# Substitutions at the interface of a nanobody and a Flavobacteriales thioesterase

The target is a thioesterase from Flavobacteriales, possibly a single domain of the full protein. The binding site spans helices, strands and nearby loops, and the binder is a 118-residue nanobody (VHH).

Target sequence: MSFVYHANYVKYFEMGRISWLRNLGFSYKEMEEQGILLPVIELKINFRQSARFDDELTLLTKLIKKPSYTIEFKYEIFKKEEIITFGYTKLIFIKSSNNKPIRCPLNILEAINLEP

Starting binder sequence: QVQLQESGGGLVQAGGSLRLSCAGSGRTLFIVIMAWFRQAPGKEREFVSSIILSNGQAVYRDSVKGRFTIARDNAANAVYLQMNSLKPEDTAVYYCAALDSLTLQDYWGQGTQVTVSS

Structure prediction before any mutation:
Amino acid sequence: MSFVYHANYVKYFEMGRISWLRNLGFSYKEMEEQGILLPVIELKINFRQSARFDDELTLLTKLIKKPSYTIEFKYEIFKKEEIITFGYTKLIFIKSSNNKPIRCPLNILEAINLEP
Amino acid sequence: QVQLQESGGGLVQAGGSLRLSCAGSGRTLFIVIMAWFRQAPGKEREFVSSIILSNGQAVYRDSVKGRFTIARDNAANAVYLQMNSLKPEDTAVYYCAALDSLTLQDYWGQGTQVTVSS
């Protein structure tokens, strides 16, 4: 049996953020091509149970609060219906040309406010 | 690109200690996790320990918990693995790995040999 470690969960979390952003009509890749980077600056993982390589896992990704220079997500990973891991990321919007912080793009902020 | 350079491996008697180092160079700004893996001959590569660079949270394989300690030096873009009470089953090539949060690409060092004689 294989053991899932930290880095695998970070990749799961990123997949969740990609899906969350796409559901708002935006793409990480397009943001990066326009000179906006969104690196993780804080990461927390709370393991409740170990997961095996071949486990079927479900990921829920939720925005914690309205973004500013940062955007914060929480994550819940389920094996079947039982939560096995909690996650948290804080990401920062930066301009790729100078690596300086910028605020969350206005169009993303507006889309968040219109979400049902 | 990120390059990782391990050092500190060698031959040691059972019960002894070694300290492995892994230094990162290149575009390391967005590295969020660094880790140690190991691979014994004829075995698959296995997780040993990892550390979240932003807060120092560490995870260990059960068989090394209490004997190995991972530590970070963010100013040097480096992590260390202090290996105490070494056993013959700890013999392996030890690999440093890093996860870039921007690209989600894994980067790997070339490995350093640790040999624990009985």

Numbering runs sequentially along each chain and follows no antibody scheme. On the target, His6, Ala7, Val10, Lys11 and Glu14 form a helical face, while a loop from Leu37 to Val40 leads into a strand carrying Ile41, Glu42, Leu43 and Ile45. All structures and binding outcomes here are predicted rather than measured.

Each variant is compared with the reference, the best design so far, and its substitutions are carried forward only if it replaces that reference.

## 1. I52V

Binder Ile52, in CDR2, rests against target His6, Leu43 and Ile45. Compared with the reference, I52V is predicted to preserve affinity, and the reference is unchanged. Valine no longer reaches Ile45 but keeps the other contacts, which suggests that a shorter β-branched side chain is adequate.

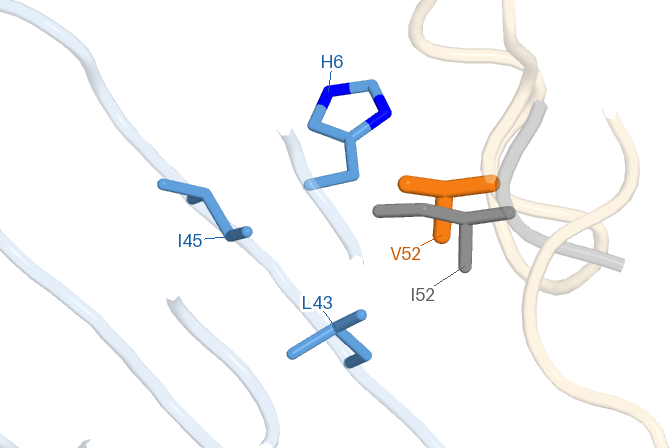
I52V beside target His6, Leu43 and Ile45, with the old side chain in gray, the new one in orange and target residues in blue. The close-ups each come from a single predicted structure, whose polar contacts are dashed; the discussion ignores those that don't recur across predictions.

## 2. S101R

In CDR3, Ser101 lies against target Val40 and hydrogen-bonds to its backbone. For the S101R variant, the modelled interface binds far worse. No reliable pose emerges. A long, charged arginine probably cannot fit where serine approaches the target's main chain so closely.

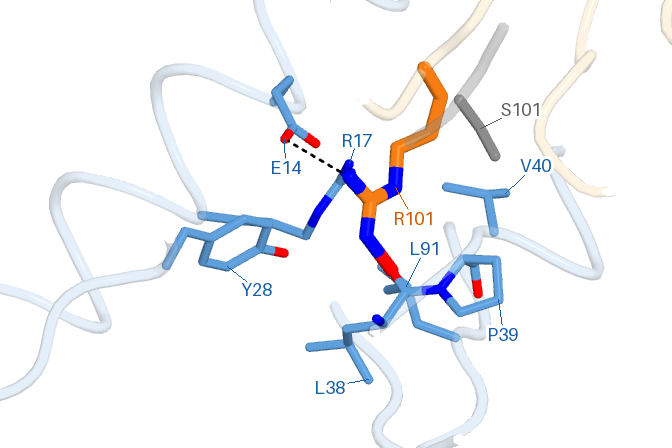
S101R with target residues including Glu14, Arg17, Pro39 and Val40.

## 3. F30L + I33A + S50L

In CDR1, Phe30 contacts target Leu37, Pro39 and Ile94, and Ile33 contacts target His6, Val10 and Leu43. Ser50 of CDR2 hydrogen-bonds to the same histidine. Where F30L + I33A + S50L is made, predicted affinity falls steeply.

The binder cannot be placed with confidence. Leucine has no hydroxyl to offer His6, which may contribute, but the three effects cannot be separated.

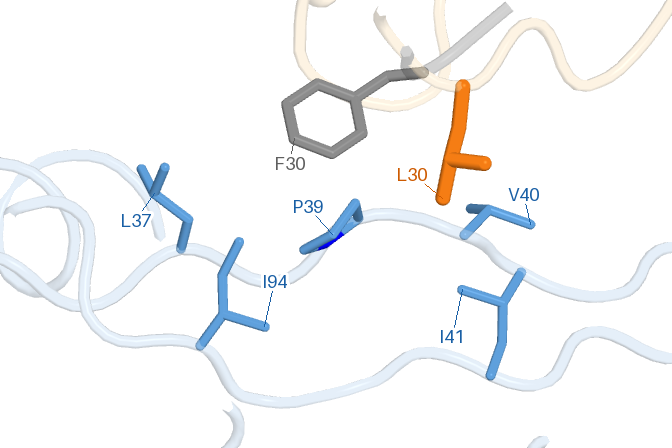
F30L with target Leu37, Pro39, Val40, Ile41 and Ile94.

## 4. D106E

Asp106 of CDR3 forms a salt bridge with target Lys11. According to the prediction, D106E likely has little effect on binding, so it is not carried forward. Glutamate makes the same bridge, and the flexible lysine presumably accommodates the extra methylene group.

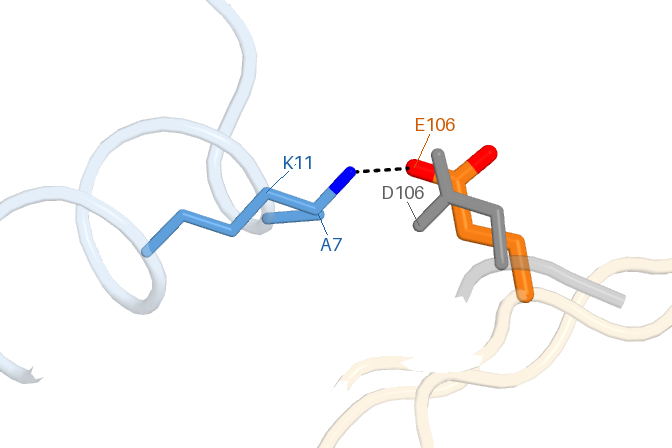
D106E near target Ala7 and Lys11.

## 5. I33T

Ile33 of CDR1 sits against target His6, Val10 and Leu43. In the presence of I33T, computed binding appears enhanced, and this variant becomes the reference.

Thr33 contacts target His6 and Ala7, while binder Val32 gains a contact with target Val10. Threonine keeps the β-branch but is smaller and more polar, which may suit the histidine and let CDR1 settle against the helix.

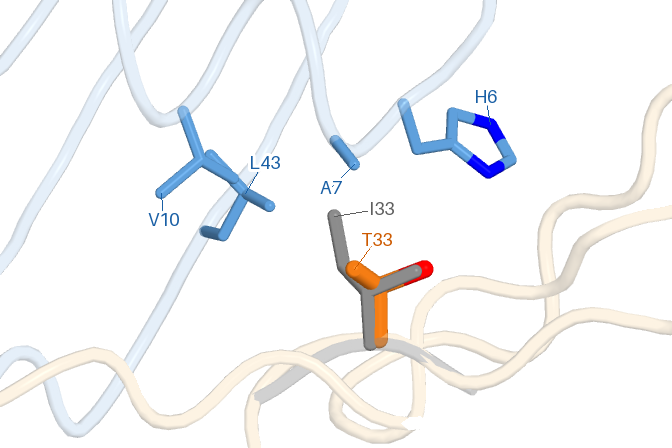
I33T among target His6, Ala7, Val10 and Leu43.

## 6. T33L + S50L + N55Y

Binder Thr33 contacts target His6 and Ala7. In CDR2, Ser50 hydrogen-bonds to that histidine, and Asn55 only grazes target Leu43 and Lys44. Relative to the reference, T33L + S50L + N55Y is predicted to reduce affinity.

Leu33 now meets target Phe3, Tyr55 meets target Lys44, and Leu50 touches His6 without a hydrogen bond. Binder Val32, Phe47 and Ile52 lose their contacts with target Val10, Tyr5 and His6, respectively. The added bulk may displace neighboring residues, although no single substitution can be blamed.

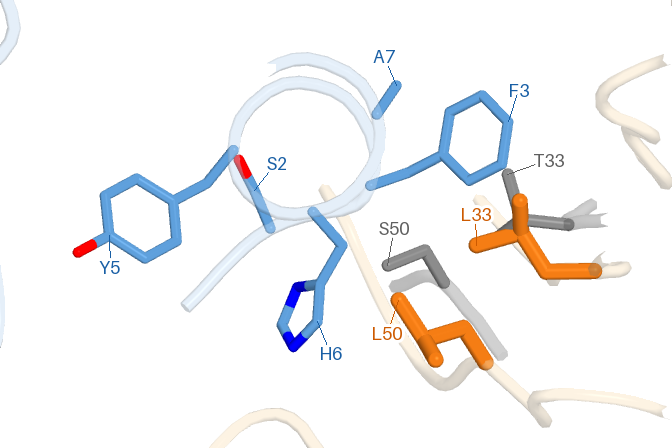
T33L and S50L with target Ser2, Phe3, Tyr5, His6 and Ala7.

## 7. F30G + L104H + D106E

Phe30 of CDR1 lies on target Pro39 and Ile94. In CDR3, Leu104 touches target Lys11 and Glu14, and Asp106 pairs with that lysine. For the F30G + L104H + D106E variant, the interface is predicted to bind better, and all three substitutions join I33T in the reference.

His104 hydrogen-bonds to Glu14, while Glu106 exchanges the salt bridge for a hydrogen bond to target Ser2. Gly30 makes little contact, but binder Leu29 now rests on Pro39. Histidine plausibly suits this charged patch better than leucine, and glycine may let CDR1 rearrange. D106E alone is neutral in variant 4, but the gain cannot be assigned to any one change.

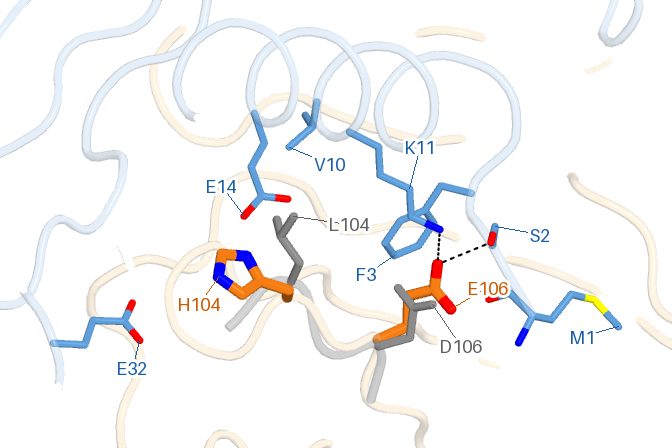
L104H and D106E with target residues including Ser2, Lys11, Glu14 and Glu32.

## 8. V32I + S101A + E106Q

Val32 of CDR1 contacts target Val10 and Val40. In CDR3, Ser101 hydrogen-bonds to the Val40 backbone and Glu106 to target Ser2. Where V32I + S101A + E106Q is made, expected affinity drops sharply.

Ile32 shifts to target Ile41 and Leu43. Ala101 merely brushes target Val10 and Glu14, and Gln106 scarcely reaches target Ala7. Loss of both hydrogen bonds is a plausible cause, though the shift in CDR1 may also matter.

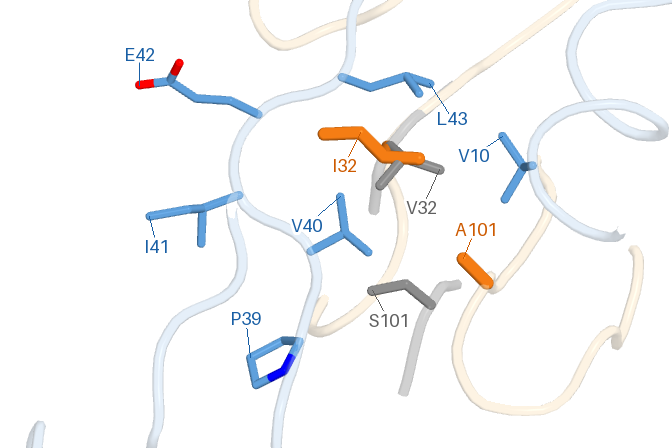
V32I and S101A with target Val10 and the stretch from Pro39 to Leu43.

## 9. G30S + T33L + L99Q

Binder Gly30 lightly touches target Pro39 and Val40, and binder Thr33 contacts target His6. Leu99 of CDR3 lies against target Phe3, Ala7 and Val10. By the prediction, G30S + T33L + L99Q likely diminishes binding greatly.

Ser30 remains peripheral, Leu33 spreads onto Phe3 and Ala7, and Gln99 keeps the leucine's partners. Binder Leu29 and Val32 lose target Pro39 and Val10, respectively. A polar amide may be costly on this nonpolar patch, but either CDR1 substitution could share responsibility.

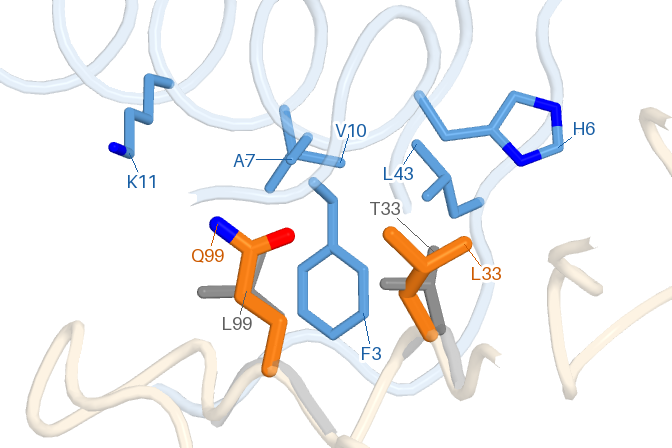
L99Q and T33L with target residues including Phe3, His6, Ala7 and Val10.

## 10. I52L

Ile52 of CDR2 contacts target His6, Leu43 and Ile45. With I52L present, modelled binding appears greatly diminished.

Leucine keeps these partners and adds target Lys44. Binder Val32 gains Leu43, while binder Thr33 loses His6. These contacts do not readily explain so large a loss, but the tolerance of valine suggests that β-branching matters here.

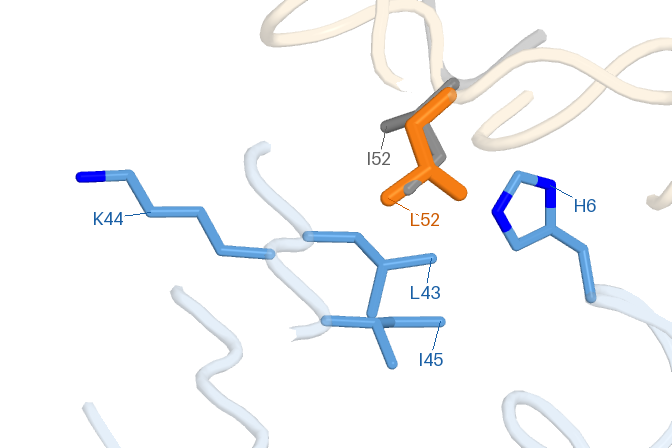
I52L beside target His6, Leu43, Lys44 and Ile45.

## 11. V59R

Val59 of CDR2 rests on target Tyr5 and His6. Compared with the reference, V59R is predicted to reduce affinity severely. The complex has no dependable pose, perhaps because the space beside these rings cannot accept a long, charged side chain.

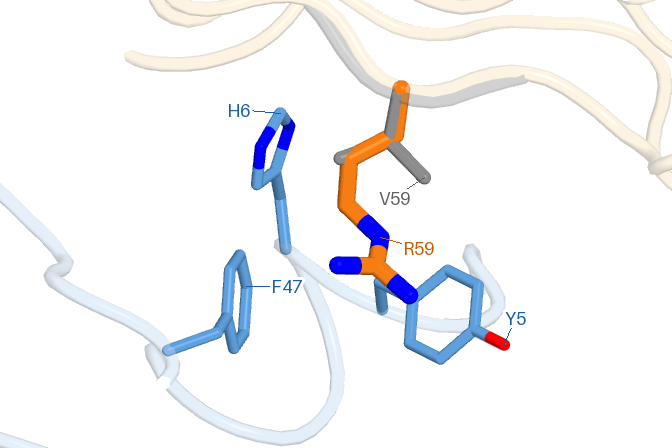
V59R laid onto the reference pose, with target Tyr5, His6 and Phe47.

## 12. V32L + L99F + S101P

Binder Val32 contacts target Val10 and Val40. In CDR3, Leu99 covers target Phe3, Ala7 and Val10, and Ser101 hydrogen-bonds to the Val40 backbone. For the V32L + L99F + S101P variant, the computed interface binds far worse.

The placement is too uncertain to assign contacts. The larger residues may crowd the helix, and proline both removes a hydrogen-bond donor and constrains CDR3, so any of the three could contribute.

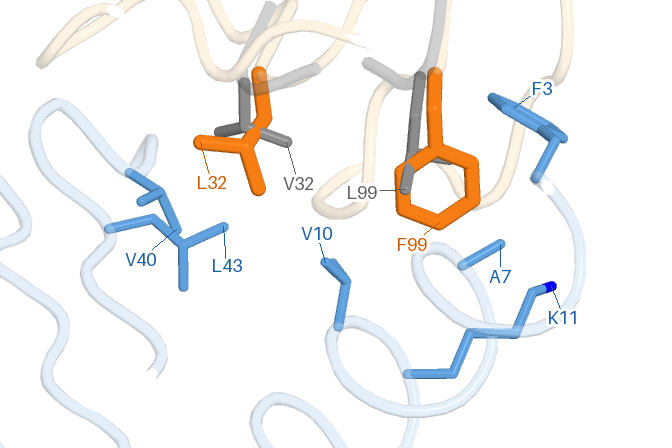
L99F and V32L with target residues including Phe3, Ala7, Val10 and Val40.

## 13. L102F

Leu102 of CDR3 sits against target Leu37 and Pro39. Where L102F is made, the binder's predicted affinity declines. Phenylalanine keeps both partners, and binder Val32 gains target Ile41 and Leu43. The contacts leave the decline unexplained, although a rigid ring may fit this loop less well.

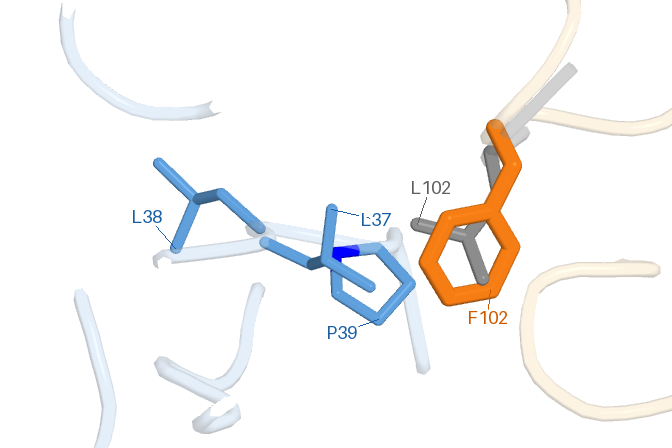
L102F against target Leu37, Leu38 and Pro39.

## 14. G30A

Gly30 of CDR1 makes only glancing contact with target Pro39 and Val40. As modelled, G30A likely diminishes binding.

Alanine just reaches Pro39, and binder Leu102 gains target Leu38. With so little direct contact at position 30, the cost may lie in loop shape, since glycine allows backbone angles that other residues disfavor.

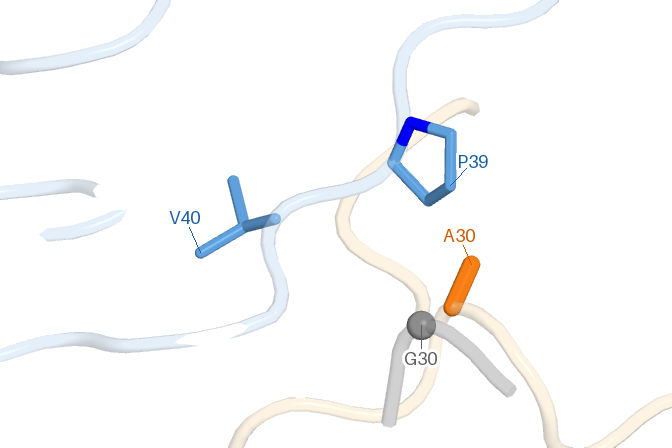
G30A near target Pro39 and Val40.

## 15. S101G

Ser101 of CDR3 touches target Val40 and hydrogen-bonds to its main chain. In the presence of S101G, predicted binding appears much diminished.

No trustworthy pose is found. Glycine cannot cause crowding, so the likelier causes are the missing hydroxyl and a looser loop. Together with S101R, this suggests a need for a side chain that is both small and able to hydrogen-bond.

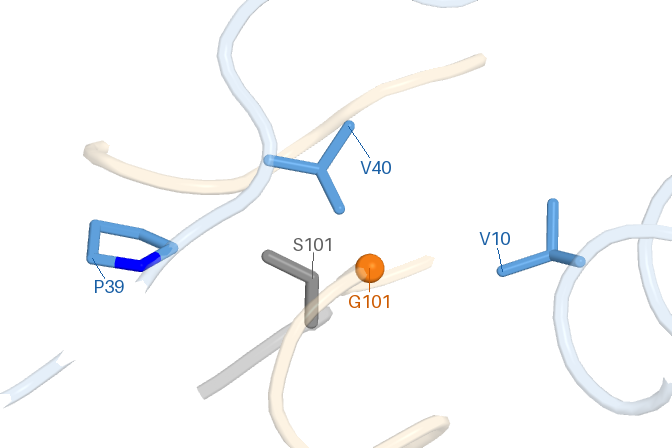
S101G with target Val10, Pro39 and Val40.

## 16. I52H

Binder Ile52 spans target His6 on the helix and Leu43 and Ile45 on the strand. Against the reference, I52H is predicted to reduce affinity sharply. The binder's position is left unresolved. A flat, polar imidazole is probably a poor replacement for a β-branched aliphatic group in this largely nonpolar space.

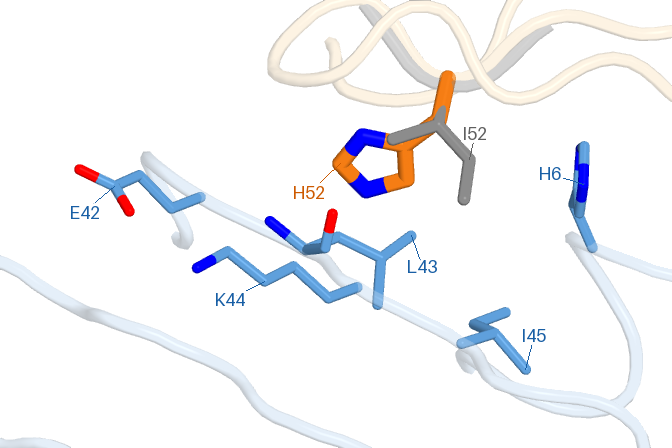
I52H laid onto the reference pose, with target His6 and Glu42 through Ile45.

## 17. G30S + A35P + A98T

In CDR1, Gly30 skims target Pro39 and Val40, and Ala35 contacts target Phe3, which Ala98 of CDR3 only just reaches. For the G30S + A35P + A98T variant, the interface is expected to bind far worse.

No convincing pose is obtained. Proline may disturb the nanobody strand leaving CDR1, and serine may restrict the loop as alanine seems to, but neither effect is isolated.

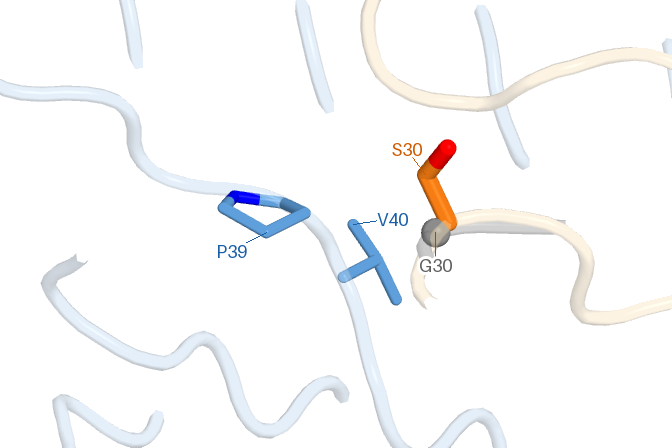
G30S near target Pro39 and Val40.

## 18. S54K

Ser54 of CDR2 lies against target Glu42 and hydrogen-bonds to the backbone of target Leu43. Where S54K is made, predicted affinity climbs, and the variant becomes the reference.

Lys54 gives up the backbone bond and forms a salt bridge with Glu42. Binder Gln57 gains a hydrogen bond to target His6, and binder Val32 trades target Val10 for Ile41 and Leu43. Charge pairing is the likely benefit, possibly helped by these adjustments.

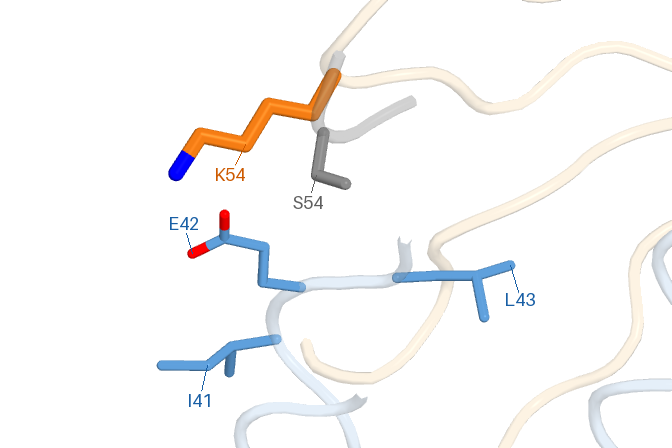
S54K beside target Ile41, Glu42 and Leu43.

## Final design and interface preferences

The best design is variant 18, which carries F30G + I33T + S54K + L104H + D106E. It is predicted to bind far better than the starting nanobody, and its interface is modelled with confidence.

Final binder sequence: QVQLQESGGGLVQAGGSLRLSCAGSGRTLGIVTMAWFRQAPGKEREFVSSIILKNGQAVYRDSVKGRFTIARDNAANAVYLQMNSLKPEDTAVYYCAALDSLTHQEYWGQGTQVTVSS

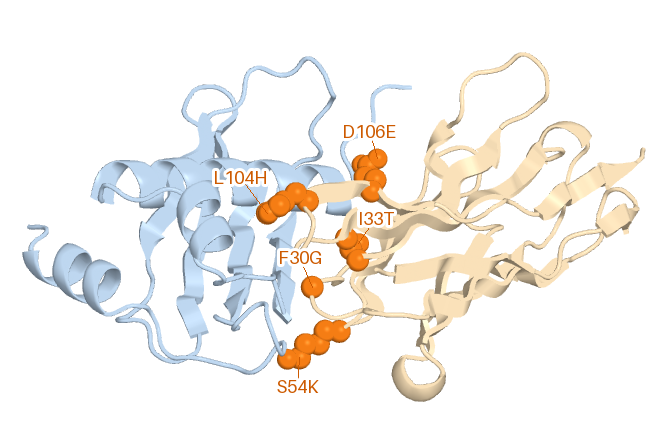
The whole final complex, with the target in pale blue, the binder in pale orange and side chains that differ from the start as orange spheres.

The predictions favor compact side chains at the center of the interface. Target His6 is surrounded by binder Thr33, the hydrogen-bonding Ser50 and Gln57, and the aliphatic Ile52 and Val59. Position 52 appears to need a β-branched hydrophobic residue, and position 101 a serine that can bond to the backbone of target Val40.

Nonpolar contacts extend this core. Binder Leu99 covers target Ala7 and Val10, binder Leu29 and Leu102 meet the loop around target Pro39, and binder Val32 lies along target Val40 to Leu43. Framework Phe37 and Phe47 rest on target Tyr5, though no variant tests them.

Around the core, the favored design matches the target's charged residues: Lys54 pairs with target Glu42, His104 hydrogen-bonds to target Glu14 and Glu32, and Glu106 forms a salt bridge with target Lys11 in the final complex. Either acidic residue appears acceptable at position 106, and glycine is preferred to alanine at position 30.

The predictions argue against replacing binder Ser101, and against leucine or histidine at position 52, arginine at 59 and phenylalanine at 102. Leucine at 33 or 50, larger residues at 32, glutamine or phenylalanine at 99 and proline at 35 also look unfavorable, although that evidence comes only from combined substitutions.